Biochemist: The target is a LytTr DNA-binding domain-containing protein from Bacteroidota, possibly just one domain of it.

Target sequence: MTHIRLPGYESPVLINSILWMEGEANYTRIHHVDGCVSLVTKPLNYFTSFAGLVRVHRSAIVNSVYVHRLAYTKGRWGWVYLVNGKVVAVSRTYLPLLISLFPHGPIEEAM

Starting nanobody: DVQLQASGGGSVQAGGSLRLSCVASQNVYDFLMTGWYRQVPGSQRERVALITKVVAVYAGSVEGRFTISRDNAKNSIYLQMNNLKPEDSAVYYCRAVKDNIYWGQGTQVTVSS

Here is the predicted structure of the unmutated complex.
């Protein structure tokens, strides 16, 4: 699936046009690769079923295509560095999944 | 269907320069992101440089020495590599993101001391 239907859009939206998303109560704020920001009336969990959209935090999903660095401490905290310079926290629950998602890809070493 | 063709690799002495080119079968501004990756045998493919409509990003090991750019008139993505070092020796791949992820074939860069 390369597209997703969103409230308020006449046409399906390319999944890869989405850089990352943050949850705000019953809304999701979608940050696009081109710098545009959209607010949609869907909870963040709605988006977890789409390939490439990876939950990294209770309030954040990133598009794995745009991750250029993953950093983490031995303790349990991590950070995803997106191509636009945004840094998104990775919670303990999701960190092992993110490490596993980049076995051969463009992953940068944890500090 | 997107096709990418990388070229411009070769052998050069340390301190030298090379320019890699990646010609796309479509307008390069239709891509959401394009970039260059490199791979040494036995290692994972690593990110070198990425470019979107709003930003260019570099690996720390190449920052200040490499420059990624796009030329829409020629449907091309470039990597200008200056002050090359032996550790820059690798096969270089271009990559484009649109509906899917597309890869070019590799071009070999060899830097001798």
């Amino acid at each position: 699936m390369t597209h997703i239907r969103l409230p308020g859009y006449e046409s399906p939206v390319l999944i890869n046009s989405i850089l990352w998303m943050e949850g705000e109560a019953n809304y999701t704020r979608i940050h696009h690769v081109d710098g545009c920001v959209s607010l949609v009336t869907k909870p963040l969990n709605y988006f977890t079923s789409f390939a490439g959209l990876v939950r990294v935090h209770r309030s954040a999903i990133v598009n794995s295509v745009y991750v250029h660095r993953l950093a983490y401490t031995k303790g349990r905290w991590g950070w995803v560095y997106l191509v636009n310079g945004k840094v998104v926290a990775v919670s303990r629950t999701y960190l092992p999944l993110l490490i596993s998602l980049f076995p051969h890809g463009p992953i940068e070493e944890a500090m | 269907d997107v096709q990418l063709q990388a070229s411009g690799g070769g052998s050069v002495q340390a301190g030298g320069s090379l320019r890699l080119s990646c010609v796309a079968s479509q307008n390069v501004y239709d891509f959401l992101m394009t970039g260059w990756y490199r791979q040494v045998p036995g290692s994972q493919r690593e990110r070198v440089a990425l470019i979107t409509k709003v930003v260019a990003v570099y690996a720390g090991s190449v920052e200040g020495r490499f420059t990624i750019s796009r030329d829409n008139a020629k449907n091309s993505i470039y990597l200008q590599m200056n002050n090359l070092k032996p550790e820059d020796s690798a096969v270089y791949y271009c990559r484009a993101v649109k509906d899917n992820i597309y890869w070019g074939q590799g071009t070999q860069v060899t830097v001798s001391s």

Where is the site?

Structural biologist: It includes the target's helical Asn16, Ser17, Val65 and Tyr66, the strand residues His68 and His104, and loop residues such as Thr2, Val33 and Val83. Numbering is sequential along each chain, with no antibody scheme. All structures and binding changes here are computed, not measured. Every swap is in the binder, and each round builds on and is compared with the running best.

Biochemist: Round one pairs Val97Phe with Lys98Phe in CDR3. Val97 rests against target Asn16 and Val65, and Lys98's backbone hydrogen-bonds to that asparagine. What affinity change is expected?

Structural biologist: A large decrease, with no reliable placement of the binder. Two aromatic rings may be too bulky here, though neither can be blamed individually.

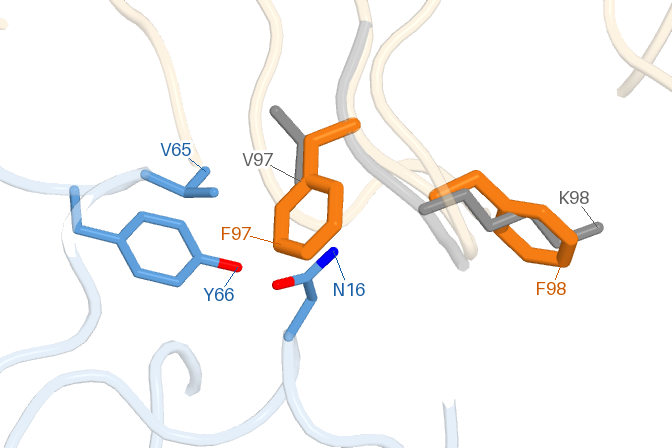
Val97Phe and Lys98Phe laid onto the earlier complex, with old side chains gray, new ones orange, and target Asn16, Val65 and Tyr66 blue. The close-ups each come from a single predicted structure, whose polar contacts are dashed; some don't hold up in repeat predictions, and the text doesn't count them.

Biochemist: Does Val97Ile alone, at that same contact with target Asn16 and Val65, reduce affinity?

Structural biologist: Yes, predicted affinity falls. Isoleucine touches the same partners, so its extra carbon may just crowd them.

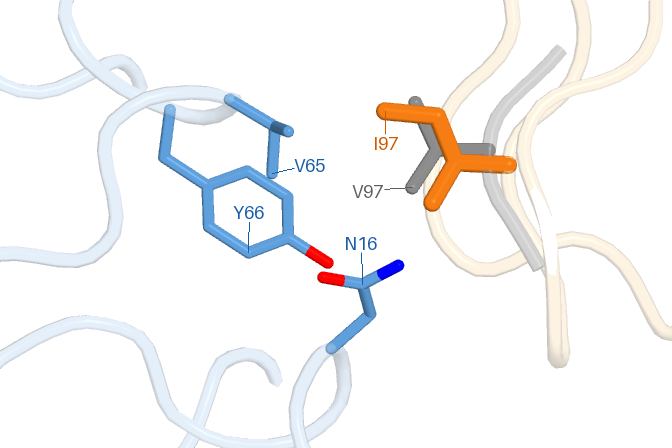
Val97Ile beside target Asn16, Val65 and Tyr66.

Biochemist: Asp99 in CDR3 lies against target Thr2, and its backbone hydrogen-bonds to target Asn16. After Asp99Ser, how well does the nanobody bind?

Structural biologist: Less well, the model suggests. Serine keeps the Thr2 contact but loses the hydrogen bond. Since that bond uses the backbone, aspartate may help by holding the loop in shape.

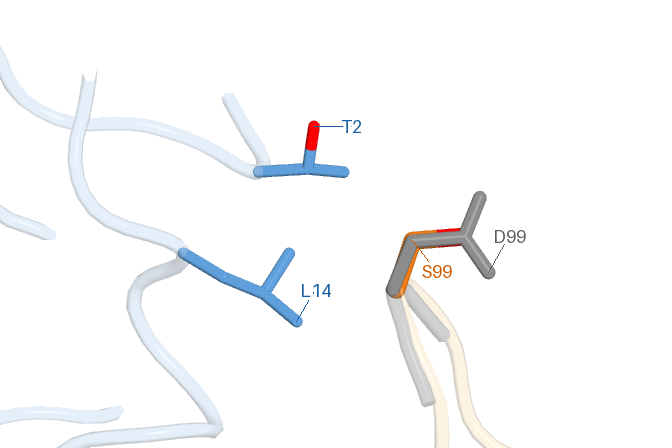
Asp99Ser near target Thr2 and Leu14.

Biochemist: Next door, Asn100 only grazes target Thr2 and Asn16. Does Asn100Gln help or hurt?

Structural biologist: Neither, by prediction. The longer amide just brushes Asn16, and the starting design remains the running best.

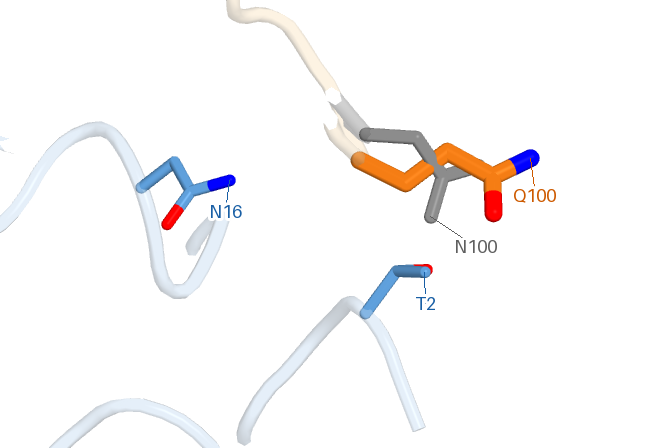
Asn100Gln with target Thr2 and Asn16.

Biochemist: Round five combines Val97Leu and Asp99Trp, replacing residues that meet target Asn16, Val65 and Thr2. Should the pair be avoided?

Structural biologist: Yes, predicted binding drops sharply, and the model finds no convincing complex. Added bulk could disrupt CDR3, but this round cannot separate the two swaps.

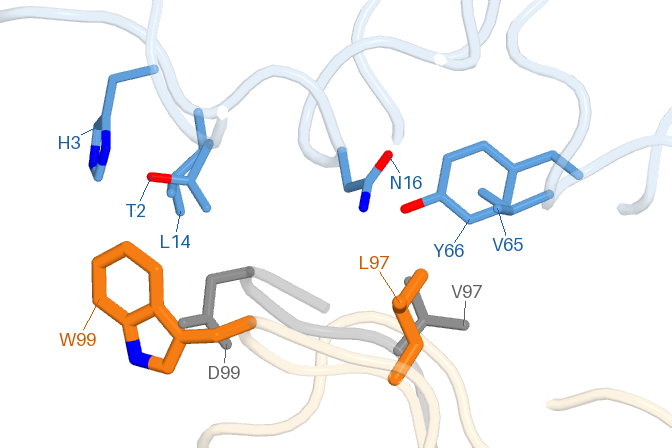
Val97Leu and Asp99Trp among target Thr2, Leu14, Asn16, Val65 and Tyr66.

Biochemist: In CDR2, Leu50 makes only glancing contact with target His68 and Val83. What is the expected affinity change for Leu50Asn?

Structural biologist: A large increase, making this the running best. Asparagine has no consistent target contact, so the contacts don't explain the gain. A smaller, polar residue may simply sit more comfortably here.

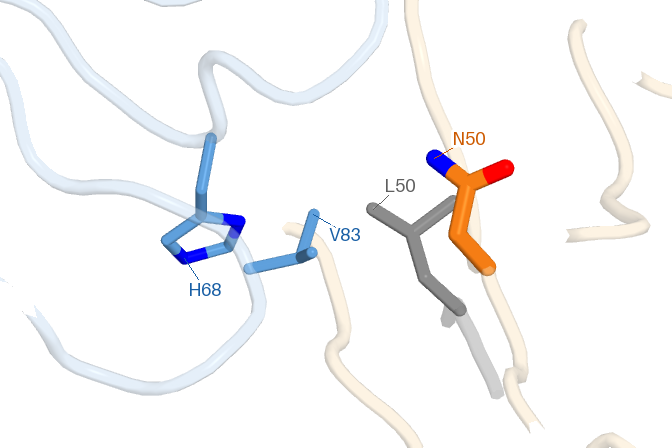
Leu50Asn near target His68 and Val83.

Biochemist: With Asn50 in place, Val97 leans on target Asn16. Does Val97Leu by itself reduce affinity?

Structural biologist: Yes, predicted affinity falls steeply, even though leucine reaches target Val65 and Tyr66 as well as Asn16. Its longer, differently branched shape probably fits badly.

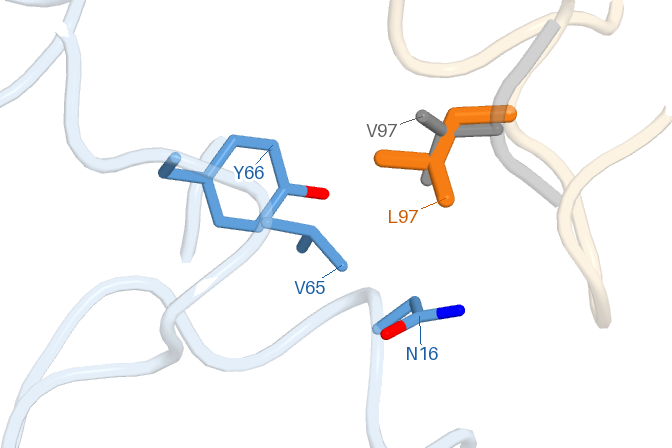
Val97Leu against target Asn16, Val65 and Tyr66.

Biochemist: Asn100 still skims target Thr2 and Asn16. How well does the running best bind after Asn100Gln?

Structural biologist: About as well as before, in the prediction. Glutamine again only brushes Asn16, as suits a peripheral position, and Asn100 stays.

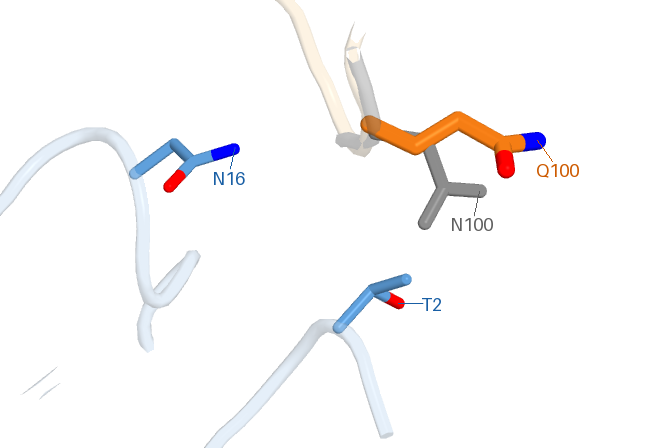
Asn100Gln beside target Thr2 and Asn16.

Biochemist: The binder's Met33, in CDR1, nestles against target Val65, Tyr66 and Val83. Does Met33Arg help or hurt?

Structural biologist: It is predicted to hurt badly, leaving no trustworthy binding arrangement. Methionine is flexible and nonpolar, and arginine would probably bury a charge against that hydrophobic patch.

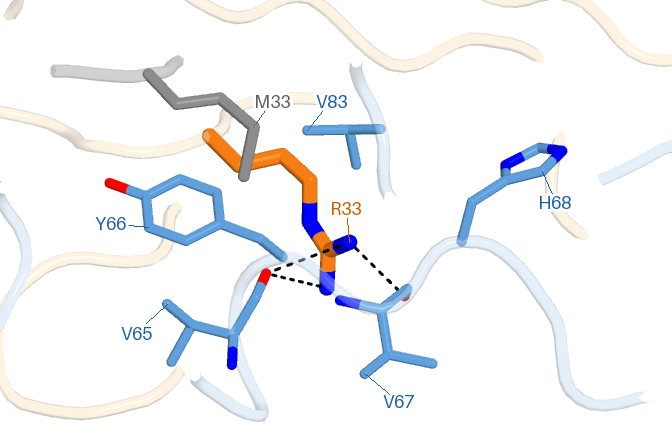
Met33Arg with target Val65, Tyr66, His68 and Val83.

Biochemist: Round ten is Asn100His, at that light contact with target Thr2 and Asn16. Should it be avoided?

Structural biologist: Not necessarily; it is predicted to be neutral. The ring settles against Thr2 without evident benefit, so the running best is unchanged.

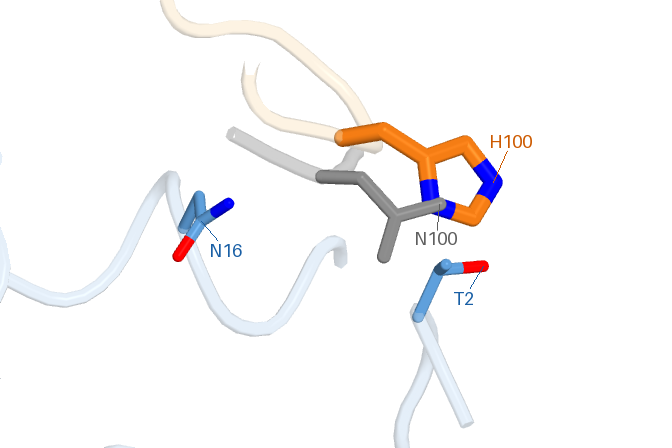
Asn100His near target Thr2 and Asn16.

Biochemist: What affinity change is expected from Val97Ile in the Asn50 design, where valine touches target Asn16?

Structural biologist: A decrease. Isoleucine adds contact with target Val65, but the binder's Lys98 loses its backbone hydrogen bond to Asn16. The larger side chain may nudge the loop out of position.

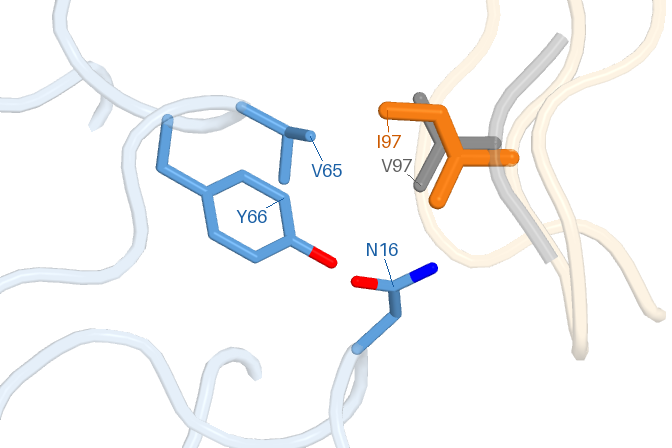
Val97Ile with target Asn16, Val65 and Tyr66.

Biochemist: Now Arg95Ser with Asp99Leu, both in CDR3. Arg95 grazes target Val65, while Asp99 touches target Thr2 and bonds to Asn16. Does the pair reduce affinity?

Structural biologist: Yes, the predicted loss is large, and the binder's placement becomes uncertain. Both swaps remove a charge, and either or both could unsettle the loop.

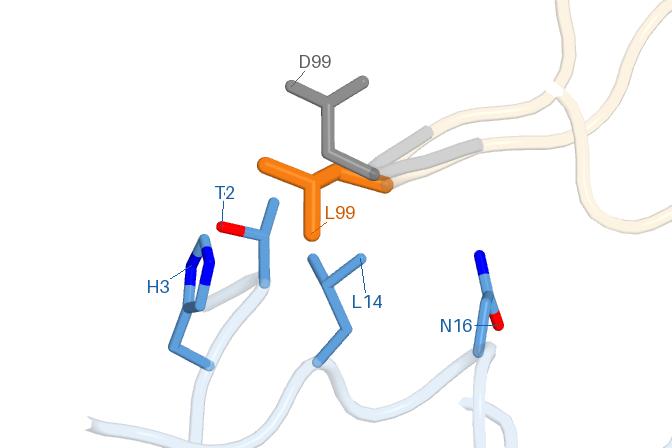
Asp99Leu laid onto the earlier complex, near target Thr2, His3, Leu14 and Asn16.

Biochemist: Leu32 in CDR1 sits against target Asn16. After Leu32Asn, how well does the nanobody bind?

Structural biologist: Far less well, by prediction. Asparagine hydrogen-bonds to the target's Asn16 backbone and to Tyr66, whose side it also contacts, and binder Val97 now reaches Tyr66. But binder Lys98 loses its bond to Asn16. The new bonds apparently cannot make up for that and for leucine's nonpolar surface.

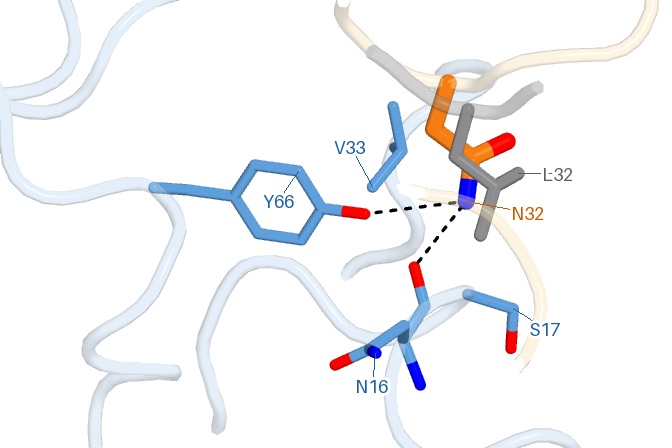
Leu32Asn among target Asn16, Ser17, Val33 and Tyr66.

Biochemist: Round fourteen joins Asp99Glu and Ile101Asp in CDR3. Asp99 meets target Thr2 and Asn16, and Ile101 lies on target Val65. Does this help or hurt?

Structural biologist: It is predicted to help, and both swaps enter the running best. Glu99 keeps the Thr2 contact and the backbone bond to Asn16, while Asp101 only brushes Val65.

The binder also shifts. Its Asn50 now touches target Val83 and hydrogen-bonds to that residue's backbone, and its Thr52 meets target Val33. Its Arg47 loses a bond to the target's His68 backbone, and its Val57 leaves His68. The new seating may explain the gain, but neither swap can take sole credit.

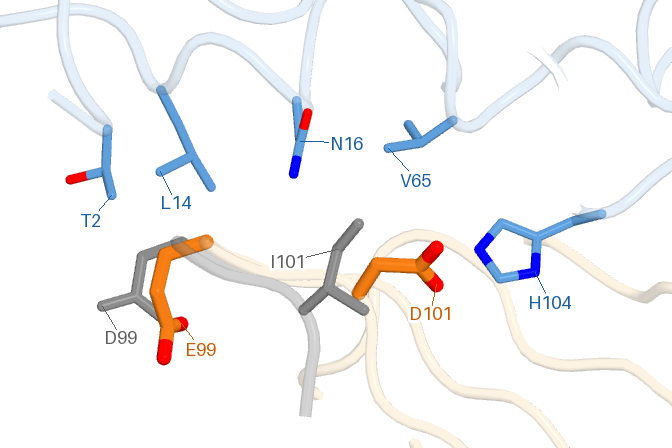
Asp99Glu and Ile101Asp with target Thr2, Leu14, Asn16, Val65 and His104.

Biochemist: Arg95 now hydrogen-bonds to the backbone of target Val65. Should Arg95Met be avoided?

Structural biologist: Yes, predicted binding drops sharply. Methionine cannot donate that bond and makes no lasting target contact. Binder Asn50 lets go of target Val83, which binder Val57 now touches, and binder Arg47 trades a bond to target His68 for one to the Val67 backbone. Arg95 probably helps anchor the whole arrangement.

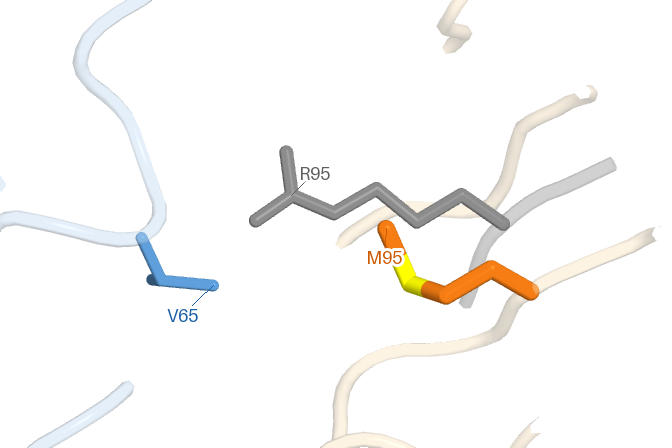
Arg95Met beside target Val65.

Biochemist: Val54 in CDR2 rests on target Asp34. What affinity change is expected for Val54Thr?

Structural biologist: A decrease. Threonine is similar in shape but more polar, and only skims target Val33 and Asp34. Binder Arg95 and Val97 gain packing against target Val65, but binder Asn50 loses its bond to the target's Val83 backbone, which may be the greater cost.

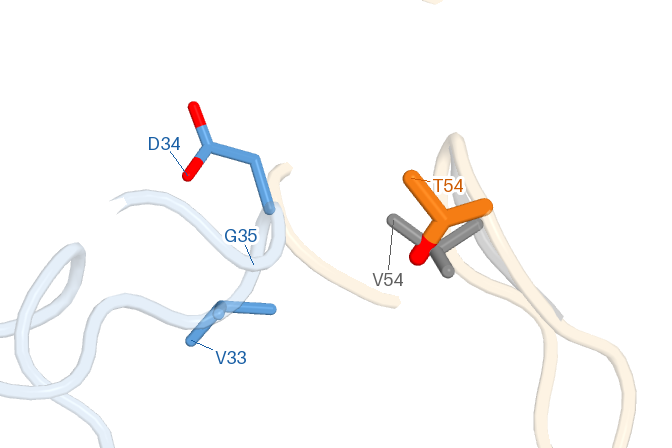
Val54Thr near target Val33, Asp34 and Gly35.

Biochemist: Val97 currently touches target Asn16 and Tyr66. Does Val97Pro reduce affinity?

Structural biologist: Yes, greatly, the model says. Proline contacts target Val65 and Tyr66 but leaves Asn16, and its rigid ring probably distorts CDR3. Binder Glu99 and Asn50 lose their bonds to target Asn16 and Val83, respectively. New contacts from binder Leu32 and Gln44 to target Ser17 and Pro103 evidently don't compensate.

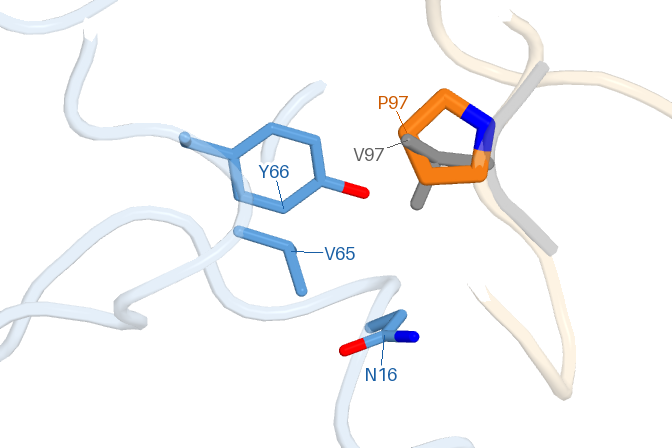
Val97Pro with target Asn16, Val65 and Tyr66.

Biochemist: Glu99 touches target Thr2 and bonds through its backbone to target Asn16. After Glu99Arg, how well does the nanobody bind?

Structural biologist: Much less well, by prediction, with no dependable complex to inspect. Together with the serine result, this suggests the position prefers an acidic side chain, though arginine's bulk could also matter.

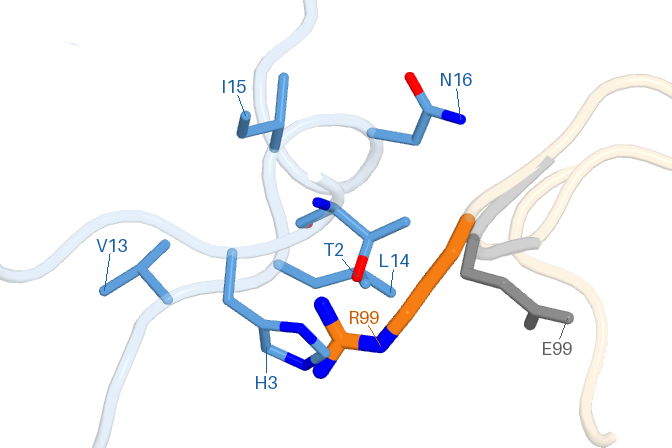
Glu99Arg laid onto the earlier complex, near target Thr2, His3, Leu14 and Asn16.

Biochemist: Thr52 in CDR2 contacts target Val33. Does Thr52Leu help or hurt?

Structural biologist: It helps in the prediction and becomes the running best. Leucine keeps Val33 and extends to target Tyr66, Val83 and Asn84, probably filling a largely hydrophobic space that threonine could not. The binder's framework Gln44 gains contact with target Pro103 and a bond to the His104 backbone. Binder Lys53 meets target Val33, while binder Val54 leaves target Asp34.

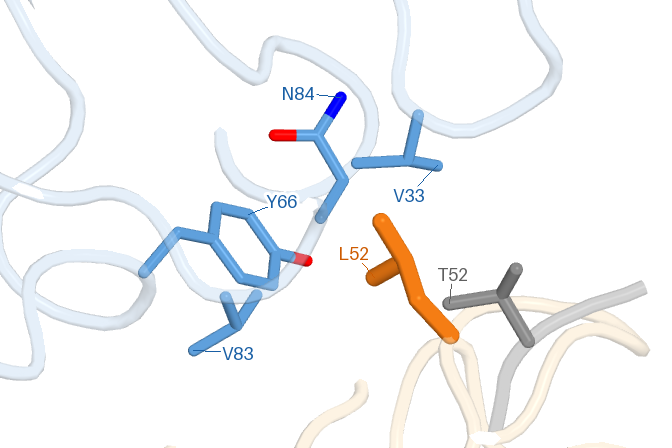
Thr52Leu among target Val33, Tyr66, Val83 and Asn84.

Biochemist: Which design is best overall?

Structural biologist: That one, carrying Leu50Asn, Thr52Leu, Asp99Glu and Ile101Asp. It is predicted to bind far better than the start, and its modelled interface is confident.

Final sequence: DVQLQASGGGSVQAGGSLRLSCVASQNVYDFLMTGWYRQVPGSQRERVANILKVVAVYAGSVEGRFTISRDNAKNSIYLQMNNLKPEDSAVYYCRAVKENDYWGQGTQVTVSS

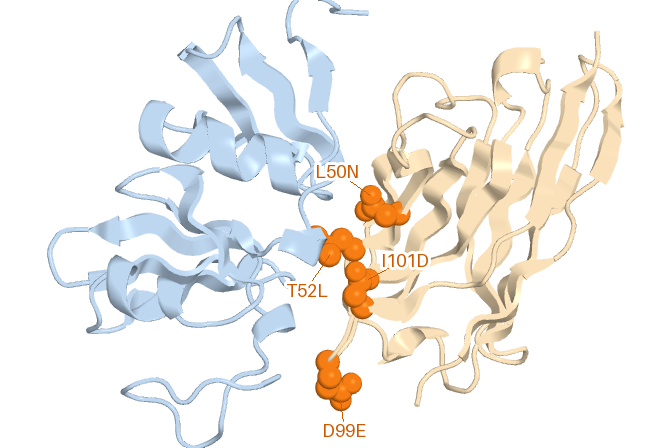
The final complex, with the target pale blue, the binder pale orange, and side chains that differ from the start as orange spheres.

Biochemist: So what does this target want from a binder?

Structural biologist: The predictions favor nonpolar cover for the target's Tyr66 and Val83, supplied by binder Met33 and Leu52. Around target Asn16, they favor Leu32, a compact valine at 97, and a CDR3 that keeps the backbone hydrogen bonds from Lys98 and an acidic residue at 99. Glu99 comes with Asp101, though their separate effects are unknown.

Binder Arg95 and Asn50 supply hydrogen bonds to the target backbone at Val65 and Val83, and framework Gln44 and Arg47 engage target His104 and His68. Binder position 54 prefers valine to threonine, while 100 accepts asparagine, glutamine or histidine.

The predictions argue against larger residues or proline at binder position 97, arginine at 33 or 99, serine at 99, asparagine at 32, and removing Arg95. Extra contacts are a poor guide when they cost the hydrogen bonds to target Asn16 or Val83.